# Side-chain replacements in a nanobody against an acylphosphatase

An exposed β-sheet poses an awkward chemical problem: greasy side chains lie beside charged and polar ones, and a binder must cover the former without stranding the latter away from water. This site on the acylphosphatase of an Erysipelotrichaceae bacterium was such a surface, formed by strands and their adjoining loops. All structures and binding outcomes described here were computed rather than measured.

Target sequence: MENNIRYLMIAQGRVQRVGFRNYCRLYALKNNITGSVKNLDNDMVQIEAQGTKENLDKFIKAIKLGNMFIRVDDLSFKKIPLKENEKNFITIY

Starting nanobody sequence: QVQLQESGGGLVQPGGSLRLSCAASGSISRIHFLGWYRQPPGKQREWVATIFISGIIYYADSVKGRFAISRDNAKNTVYLQMNDLKPEDTAVYYCNATRNGRESWGQGTQVTVSS

Co-folded model of the target and the binder:
């Protein structure tokens, strides 16, 4: 649908082994975001997120904010093609 | 920031092939997104293909099946293999690298597909 956007994001900072993937999942659920989150072999985390522009903006703000344990020093994202019939936000191992 | 320089453009007949190269001034191994854009005559720059640090690749629908993006980290080079070229592929092609939400662009290389 023309109202949805999909981003692929790369997060860097203190984002592995600090609960960041679960943090992403919880805020994706809160903001009606579908997609996935995956630790990369380097110190980065990859996120795919799909939703409305408004909801993605809320999701991105939450991701950048982090918490006492999560520190996102760098978040890059780029629009990618939409994925049809995606219902969930999942962790990929 | 990394500096990018494209090469390999030129004049080609419809149905022909070209391989574009994008040489980076430094290591590309930690660059988040590498990709290609193009600007057709009189039109806005449009996305063509992206290869992400994870190895995931996406293509614009208009080039899927005809173009192939690749990277060689040892040579700090990104490639775009363009096959079955059409007049609509005529454009200046730009290499792009993204890290920390900031983009680096090459100067562009002209591709002209003309009978």
């Amino acid at each position: 649908m023309e109202n949805n956007i999909r981003y692929l994001m790369i997060a860097q900072g203190r984002v592995q082994r600090v609960g960041f993937r679960n943090y992403c999942r919880l805020y994706a659920l809160k903001n009606n975001i579908t997609g996935s989150v995956k630790n990369l072999d380097n110190d980065m985390v990859q996120i795919e997120a799909q939703g409305t522009k408004e909801n993605l903006d809320k999701f991105i703000k939450a991701i950048k904010l982090g918490n006492m344990f999560i520190r996102v020093d760098d978040l890059s994202f780029k629009k990618i093609p939409l994925k049809e019939n995606e219902k969930n936000f999942i962790t990929i191992y | 920031q990394v500096q990018l320089q494209e090469s390999g453009g030129g004049l080609v007949q419809p149905g022909g092939s070209l391989r574009l190269s994008c040489a980076a001034s430094g290591s590309i191994s930690r660059i988040h997104f590498l990709g290609w854009y193009r600007q057709p005559p009189g039109k806005q720059r449009e996305w063509v293909a992206t290869i992400f640090i994870s190895g995931i690749i996406y293509y614009a629908d208009s080039v899927k099946g005809r173009f192939a993006i690749s990277r060689d980290n040892a040579k700090n080079t990104v490639y775009l293999q363009m096959n079955d070229l059409k007049p609509e592929d005529t454009a200046v092609y730009y290499c792009n690298a993204t890290r920390n939400g900031r983009e680096s662009w090459g100067q562009g290389t002209q591709v002209t597909v003309s009978s």

Numbering runs sequentially along each chain, not by an antibody scheme. The target offered nonpolar L8, I10, L40, M44, I80 and P81 among polar Q12, Q46 and S76, acidic D43, E48 and D74, and basic K78. The nanobody met them with its three variable loops, CDR1, CDR2 and CDR3, and part of its framework. Each trial altered the current lead, the best binder design up to that point.

Trial 1. H32Y/N100K changed both CDR1 and CDR3. Binder H32 had rested on target I10, M44 and S76, hydrogen-bonding to Q12 and S76, while binder N100 had touched target D74 and made a backbone hydrogen bond to it. For this binder, the pair was predicted to help binding, and it was kept. Y32 preserved the packing but exchanged the bond to target S76 for one to D74; K100 still lay against target D74, without the backbone bond. Neither replacement could be credited alone.

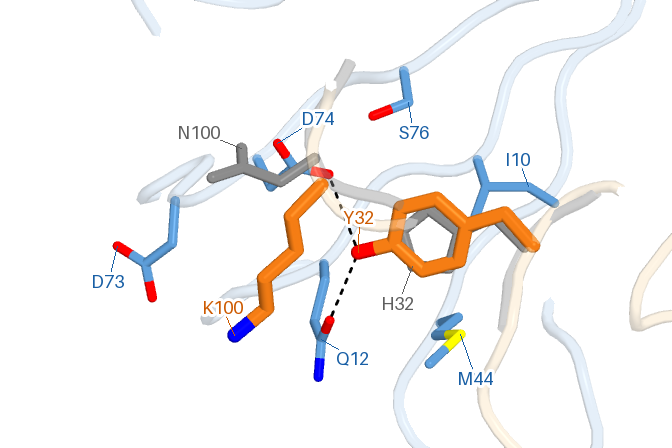
H32Y/N100K near target I10, Q12, M44, D74 and S76, with old side chains gray, new ones orange and target residues blue. In every panel, a dashed line is a polar contact in that particular model; the discussion ignores those that don't recur across predictions.

Trial 2. T50V/I53Q altered CDR2, where T50 had leaned on target K78 and I53 had covered target I10 and M44. Applied to the current lead, the pair yielded a far looser predicted binder and was discarded. V50 only grazed target K78, and Q53 left the nonpolar patch to hydrogen-bond with target N42. Uncovering that patch was a plausible cost, which a new salt bridge from binder E103 to target K78 apparently could not repay.

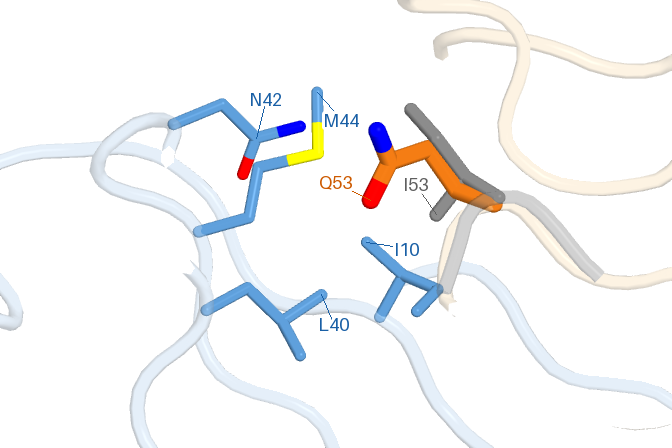
I53Q with target I10, L40, N42 and M44.

Trial 3. I56T shortened a CDR2 residue that had only brushed target L8, Q46 and E48. In silico, the variant's affinity improved over the current lead, which it replaced. T56 settled against target L8 and hydrogen-bonded to Q46, while binder Y58 gained contact with target E48. The smaller side chain may have let this stretch of the loop sit more comfortably.

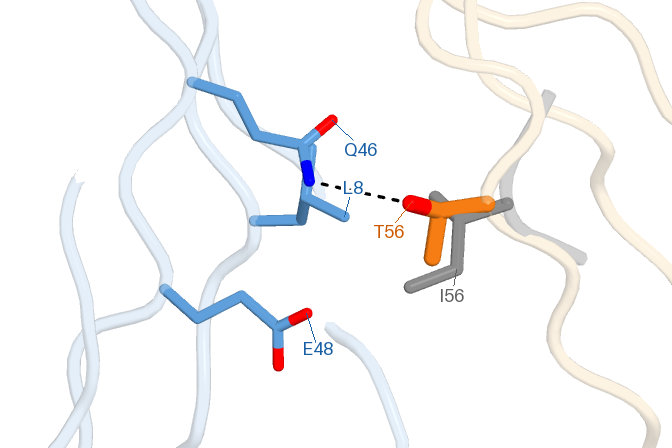
I56T with target L8, Q46 and E48.

Trial 4. F33I replaced the CDR1 ring that had lain across target S76, F77 and K78. The predicted outcome for binding was a decline, so F33 stayed. Isoleucine reached the same residues, but binder Y32 lost its bond to target Q12, and binder Y37 and T50 let go of target K78, although binder E103 gained a salt bridge there. The flat ring probably helped position its neighbors.

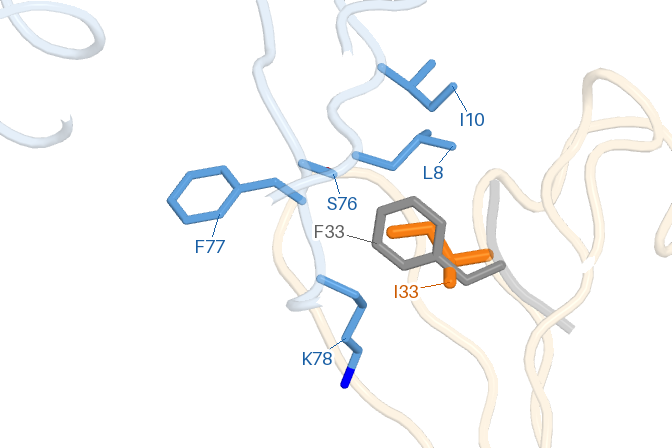
F33I with target S76, F77 and K78.

Trial 5. R99S removed a long, positive CDR3 side chain that had hydrogen-bonded to target Q12. The replacement helped predicted binding and was carried forward. S99 made no lasting contact, and binder K100 took over the bond to target Q12. Perhaps arginine had been costly to hold still beside another positive residue, for a job its neighbor could do.

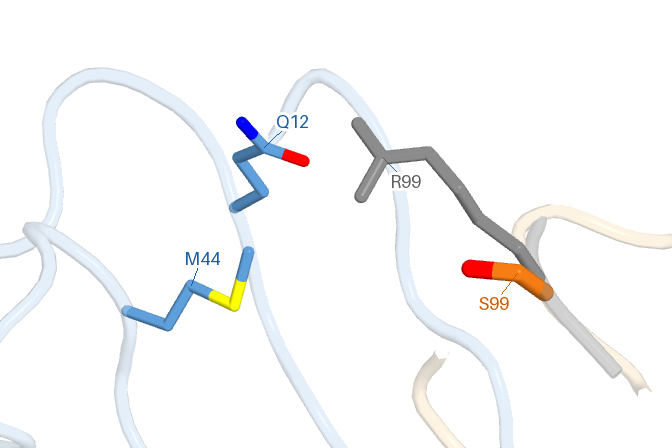
R99S with target Q12 and M44.

Trial 6. Y32H/F52A restored histidine in CDR1 and removed a CDR2 ring. Y32 had covered target I10, M44 and S76 and bonded to Q12 and D74; F52 had touched target L8, K78 and I80. The pair yielded a tighter modelled binder, which became the current lead. H32 bonded to target Q12 and S76. A52 hardly reached the target, but binder F33 spread onto target L8 and M9, and binder R30 onto target M44. Less bulk may have let CDR1 settle closer, though the two replacements were not tested separately.

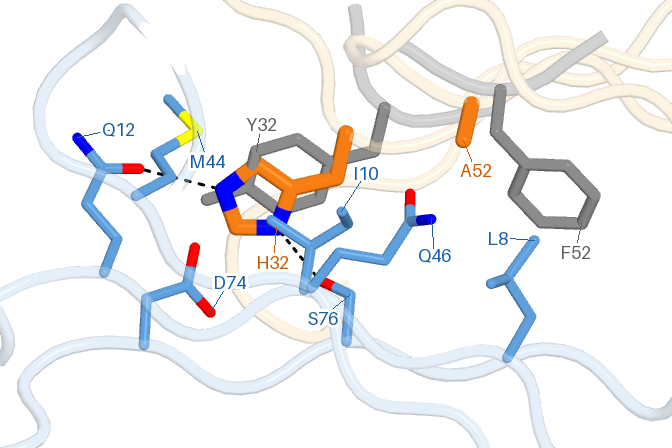
Y32H/F52A with target L8, I10, Q12, M44, D74 and S76.

Trial 7. S54T added a methyl group to the CDR2 serine that had touched target L40 and hydrogen-bonded to Q46. Computed affinity declined sharply relative to the current lead, and serine was retained. T54 kept both interactions, yet binder R30 and H32 came off target M44, and binder G101 lost its backbone bond to target D74. The local contacts did not explain the loss; the added bulk may have shifted the whole binder.

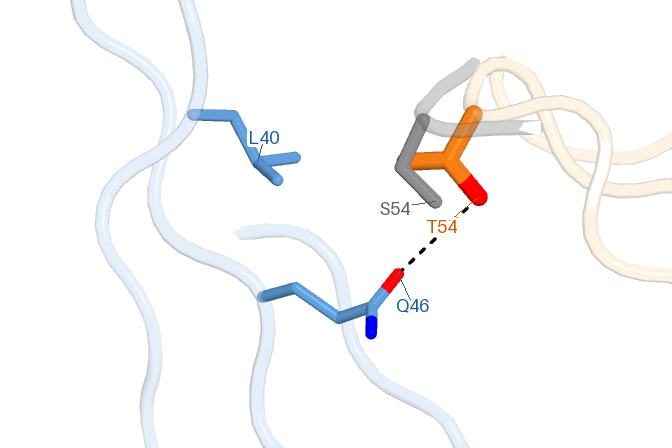
S54T with target L40 and Q46.

Trial 8. Y58L replaced a CDR2 tyrosine that had spanned target L8, E48, I80 and P81 and hydrogen-bonded to E48. The modelled outcome was a decline in binding, and the replacement was dropped. L58 touched only target I80. Leucine presumably lacked both the reach and the hydroxyl that suited this partly nonpolar, partly acidic patch.

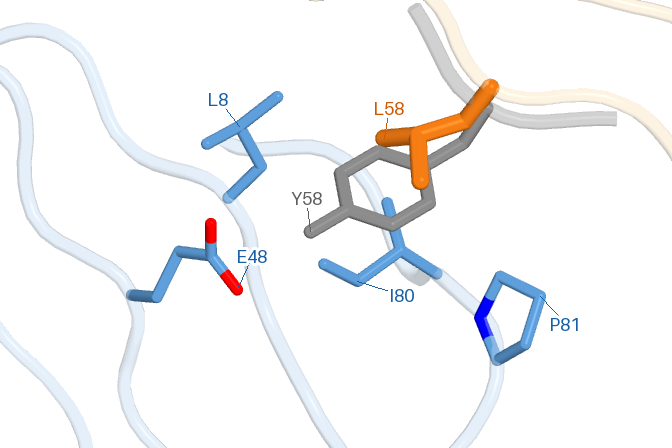
Y58L with target L8, E48, I80 and P81.

Trial 9. Y58R/T98D put charges in place of that same tyrosine and of CDR3's T98, which had touched and hydrogen-bonded to target K78. The pair was predicted to hinder binding severely and was not kept. R58 formed a salt bridge with target E48, and D98 with target K78. However, position 58 lost target L8 and P81, and binder R30 lost target D43 and M44. Exposed charge pairs often barely repay the cost of shedding water, and here they probably could not offset the lost packing.

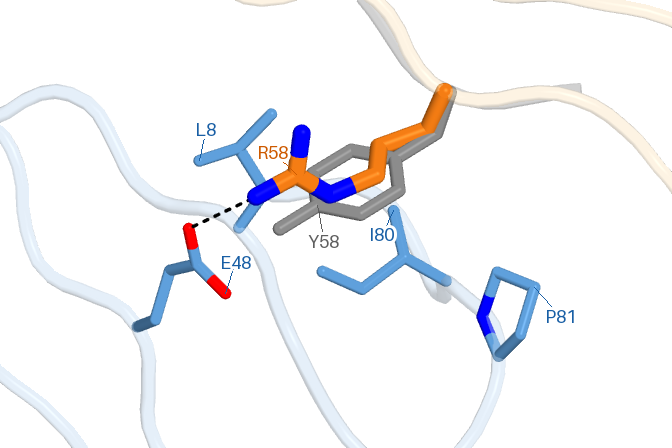
Y58R with target L8, E48, I80 and P81.

Trial 10. F33P/S99N changed the CDR1 ring that had covered target L8 to I10 and S76 to K78, along with a CDR3 serine that had skimmed target D74 and S76. The pair yielded a much looser predicted binder and was set aside. The complex could not be modelled reliably, leaving new contacts unknown. Proline, which removed the aromatic surface and would constrain the backbone, was the likelier cause.

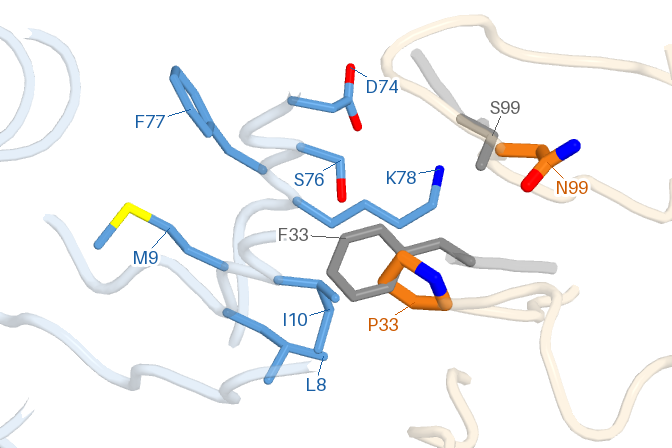
F33P/S99N with target L8, I10, D74, S76 and K78.

Trial 11. Y59N replaced a CDR2 residue in only glancing contact with target P81. In silico, affinity was on par with the current lead, which stayed unchanged. N59 remained just as peripheral, although binder G101 lost its backbone bond to target D74. The ring at 59 seemed to contribute little.

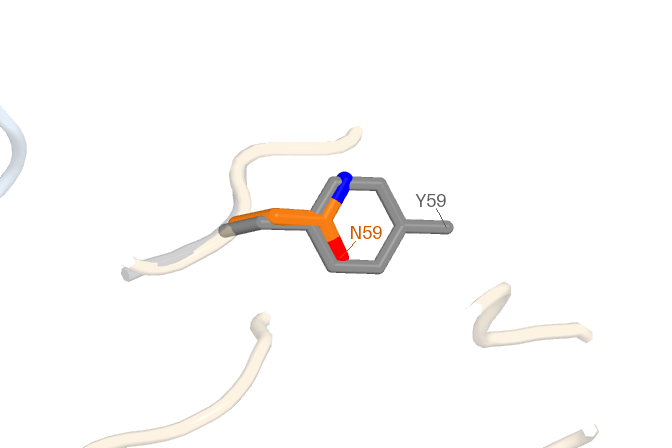
Y59N, with no target residue near enough to draw.

Trial 12. R30L/T98L introduced leucines into CDR1 and CDR3. R30 had formed a salt bridge with target D43 and rested on M44; T98 had bonded to target K78. The predicted outcome was essentially no change, and the pair was not adopted. L30 found no stable partner, whereas L98 lay against target S76 and K78. Either the lost polar interactions were worth little, or the new contacts compensated.

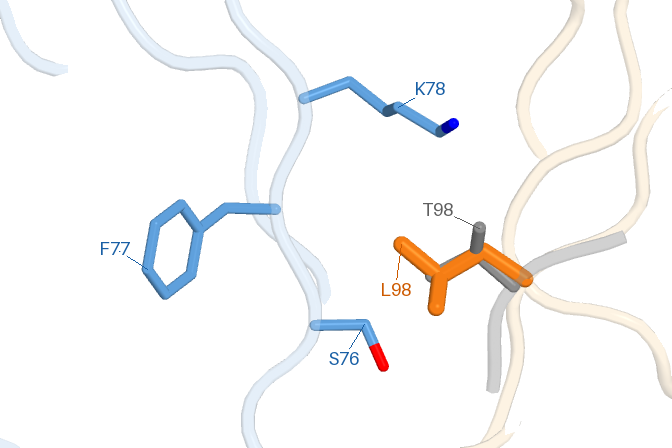
T98L with target S76, F77 and K78.

Trial 13. N96K replaced a CDR3 asparagine that had hydrogen-bonded to target K78. For this binder, the replacement greatly hindered predicted binding and was rejected. No dependable binding arrangement emerged. Most likely, a longer, positive side chain crowded and repelled the target lysine where asparagine had accepted its hydrogen bond.

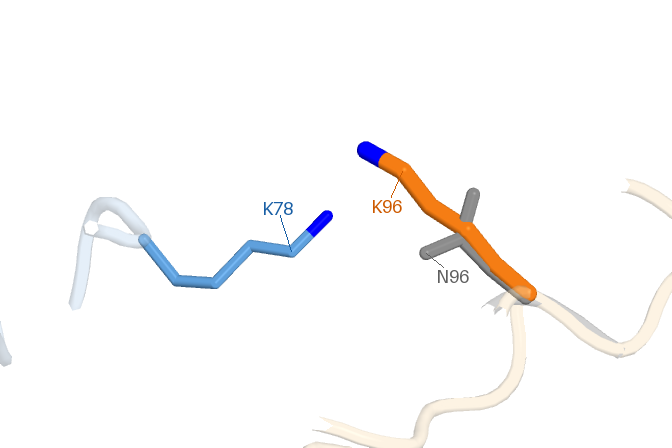
N96K laid onto the earlier design's pose, with target K78.

Trial 14. R30M/A52E changed the CDR1 arginine that had engaged target D43 and M44, and the CDR2 alanine that had scarcely reached target L8 and Q46. Together they yielded a far looser binder in the calculation and were discarded. Again, the binder could not be placed with confidence. Since losing R30 had been tolerated in trial 12, suspicion fell on the glutamate, a charge near target L8 and acidic E48, but this remained an inference.

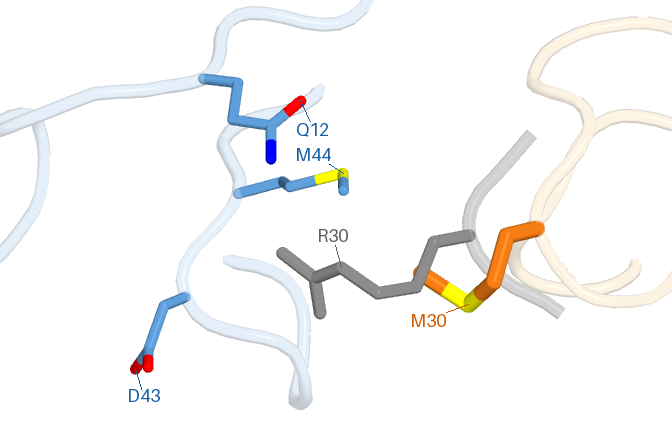
R30M with target Q12, D43 and M44.

Trial 15. T56K/G101P altered a CDR2 threonine that had bonded to target Q46 and a CDR3 glycine with a backbone bond to target D74. Modelled affinity fell far below that of the current lead, which was retained. K56 formed a salt bridge with target E48, but binder Y58 lost its packing there, and binder residues 100 and 101 lost their backbone bonds to target D74. Proline has no backbone NH to donate, and lysine may have displaced the tyrosine; either could have mattered.

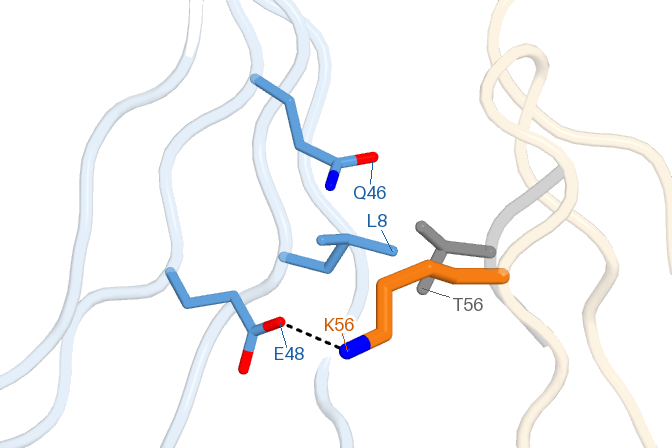
T56K with target L8, Q46 and E48.

Trial 16. T56V swapped the CDR2 hydroxyl that had bonded to target Q46 for a methyl group. The computed outcome for binding was no appreciable change, and T56 stayed. V56 merely brushed target L8 and Q46. Because valine has threonine's shape without its hydroxyl, the gain in trial 3 probably owed more to size than to the hydrogen bond.

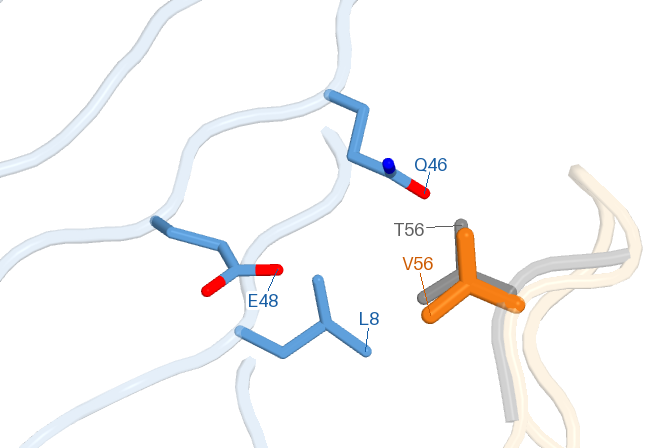
T56V with target L8, Q46 and E48.

Trial 17. F33Y/S54M enlarged the CDR1 ring lying across target L8 to I10 and S76 to K78, and the CDR2 serine beside target L40 and Q46. The pair was predicted to hinder binding strongly and was dropped. Y33 gained hydrogen bonds to the target backbone at L8, I10 and S76. M54 reached target K38 but lost the bond to Q46, and binder R30 and H32 lost some packing. As in trial 7, bulk at 54 may have been responsible, though tyrosine could not be cleared.

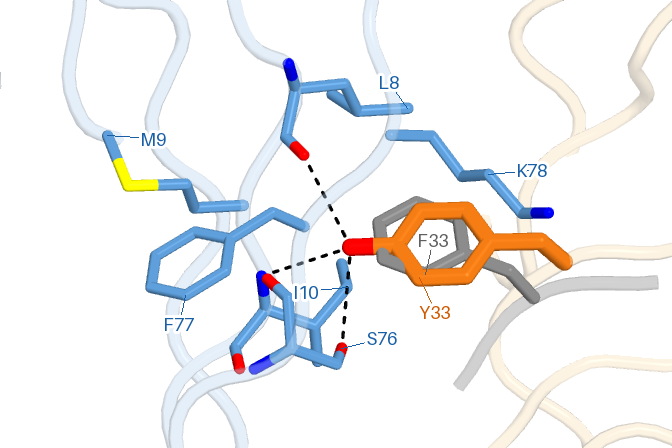
F33Y with target L8, M9, I10, S76, F77 and K78.

Trial 18. H32Q/Y58W changed CDR1 and CDR2. H32 had covered target I10, M44, D74 and S76 and bonded to Q12 and S76; Y58 had spanned target L8, E48, I80 and P81. The pair yielded a much looser predicted binder and was not kept. Q32 retained only packing against target I10 and S76, W58 only against target I80 and P81, and CDR3's backbone bonds to target D74 disappeared. Neither substitute seemed to combine packing and hydrogen bonding as the original had.

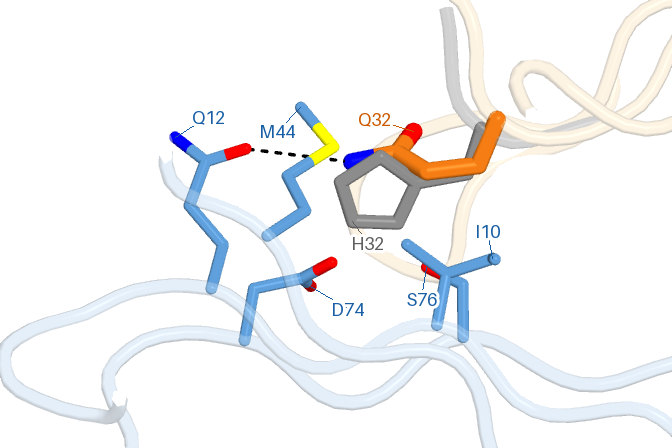
H32Q with target I10, Q12, M44, D74 and S76.

The best design overall came from trial 6 and was predicted to bind far better than the start, with a confidently modelled interface. It carried F52A/I56T/R99S/N100K, position 32 having returned to histidine.

Final sequence: QVQLQESGGGLVQPGGSLRLSCAASGSISRIHFLGWYRQPPGKQREWVATIAISGTIYYADSVKGRFAISRDNAKNTVYLQMNDLKPEDTAVYYCNATSKGRESWGQGTQVTVSS

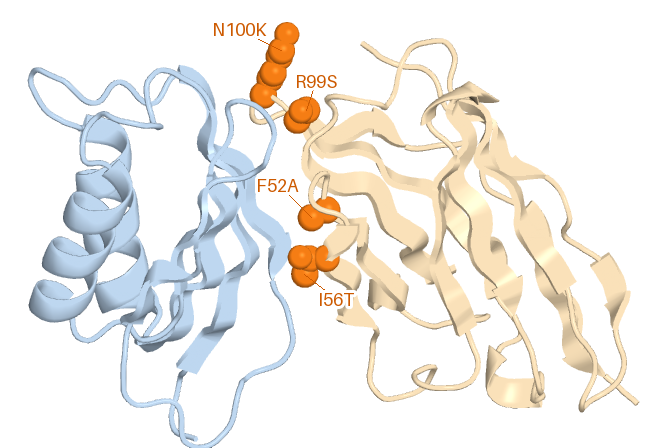
The final complex, with the target pale blue, the binder pale orange and side chains that differ from the start as orange spheres.

Against this target, the predictions favored an interface built on binder rings: phenylalanine at 33 across the strands, tyrosine at 58 joining target E48 to its nonpolar neighbors, and histidine, or possibly tyrosine, at 32 over target I10, Q12 and S76. Nonpolar binder I53 appeared to suit target I10 and M44. Target K78 was met by binder Y37, N96, T98 and E103, and target D74 by backbone hydrogen bonds from binder K100 and G101.

Around that core, the predictions favored small binder residues: alanine at 52, serine at 54 and 99, and threonine or valine at 56. They disfavored aliphatic substitutes for the rings at 33 and 58, extra bulk at 54 and lysine at 96. Less certainly, because these came in pairs, they disfavored proline at 33 or 101, glutamine at 53 and new charges in CDR2. Added salt bridges and hydrogen bonds did not by themselves ensure better predicted binding, particularly when existing packing was lost.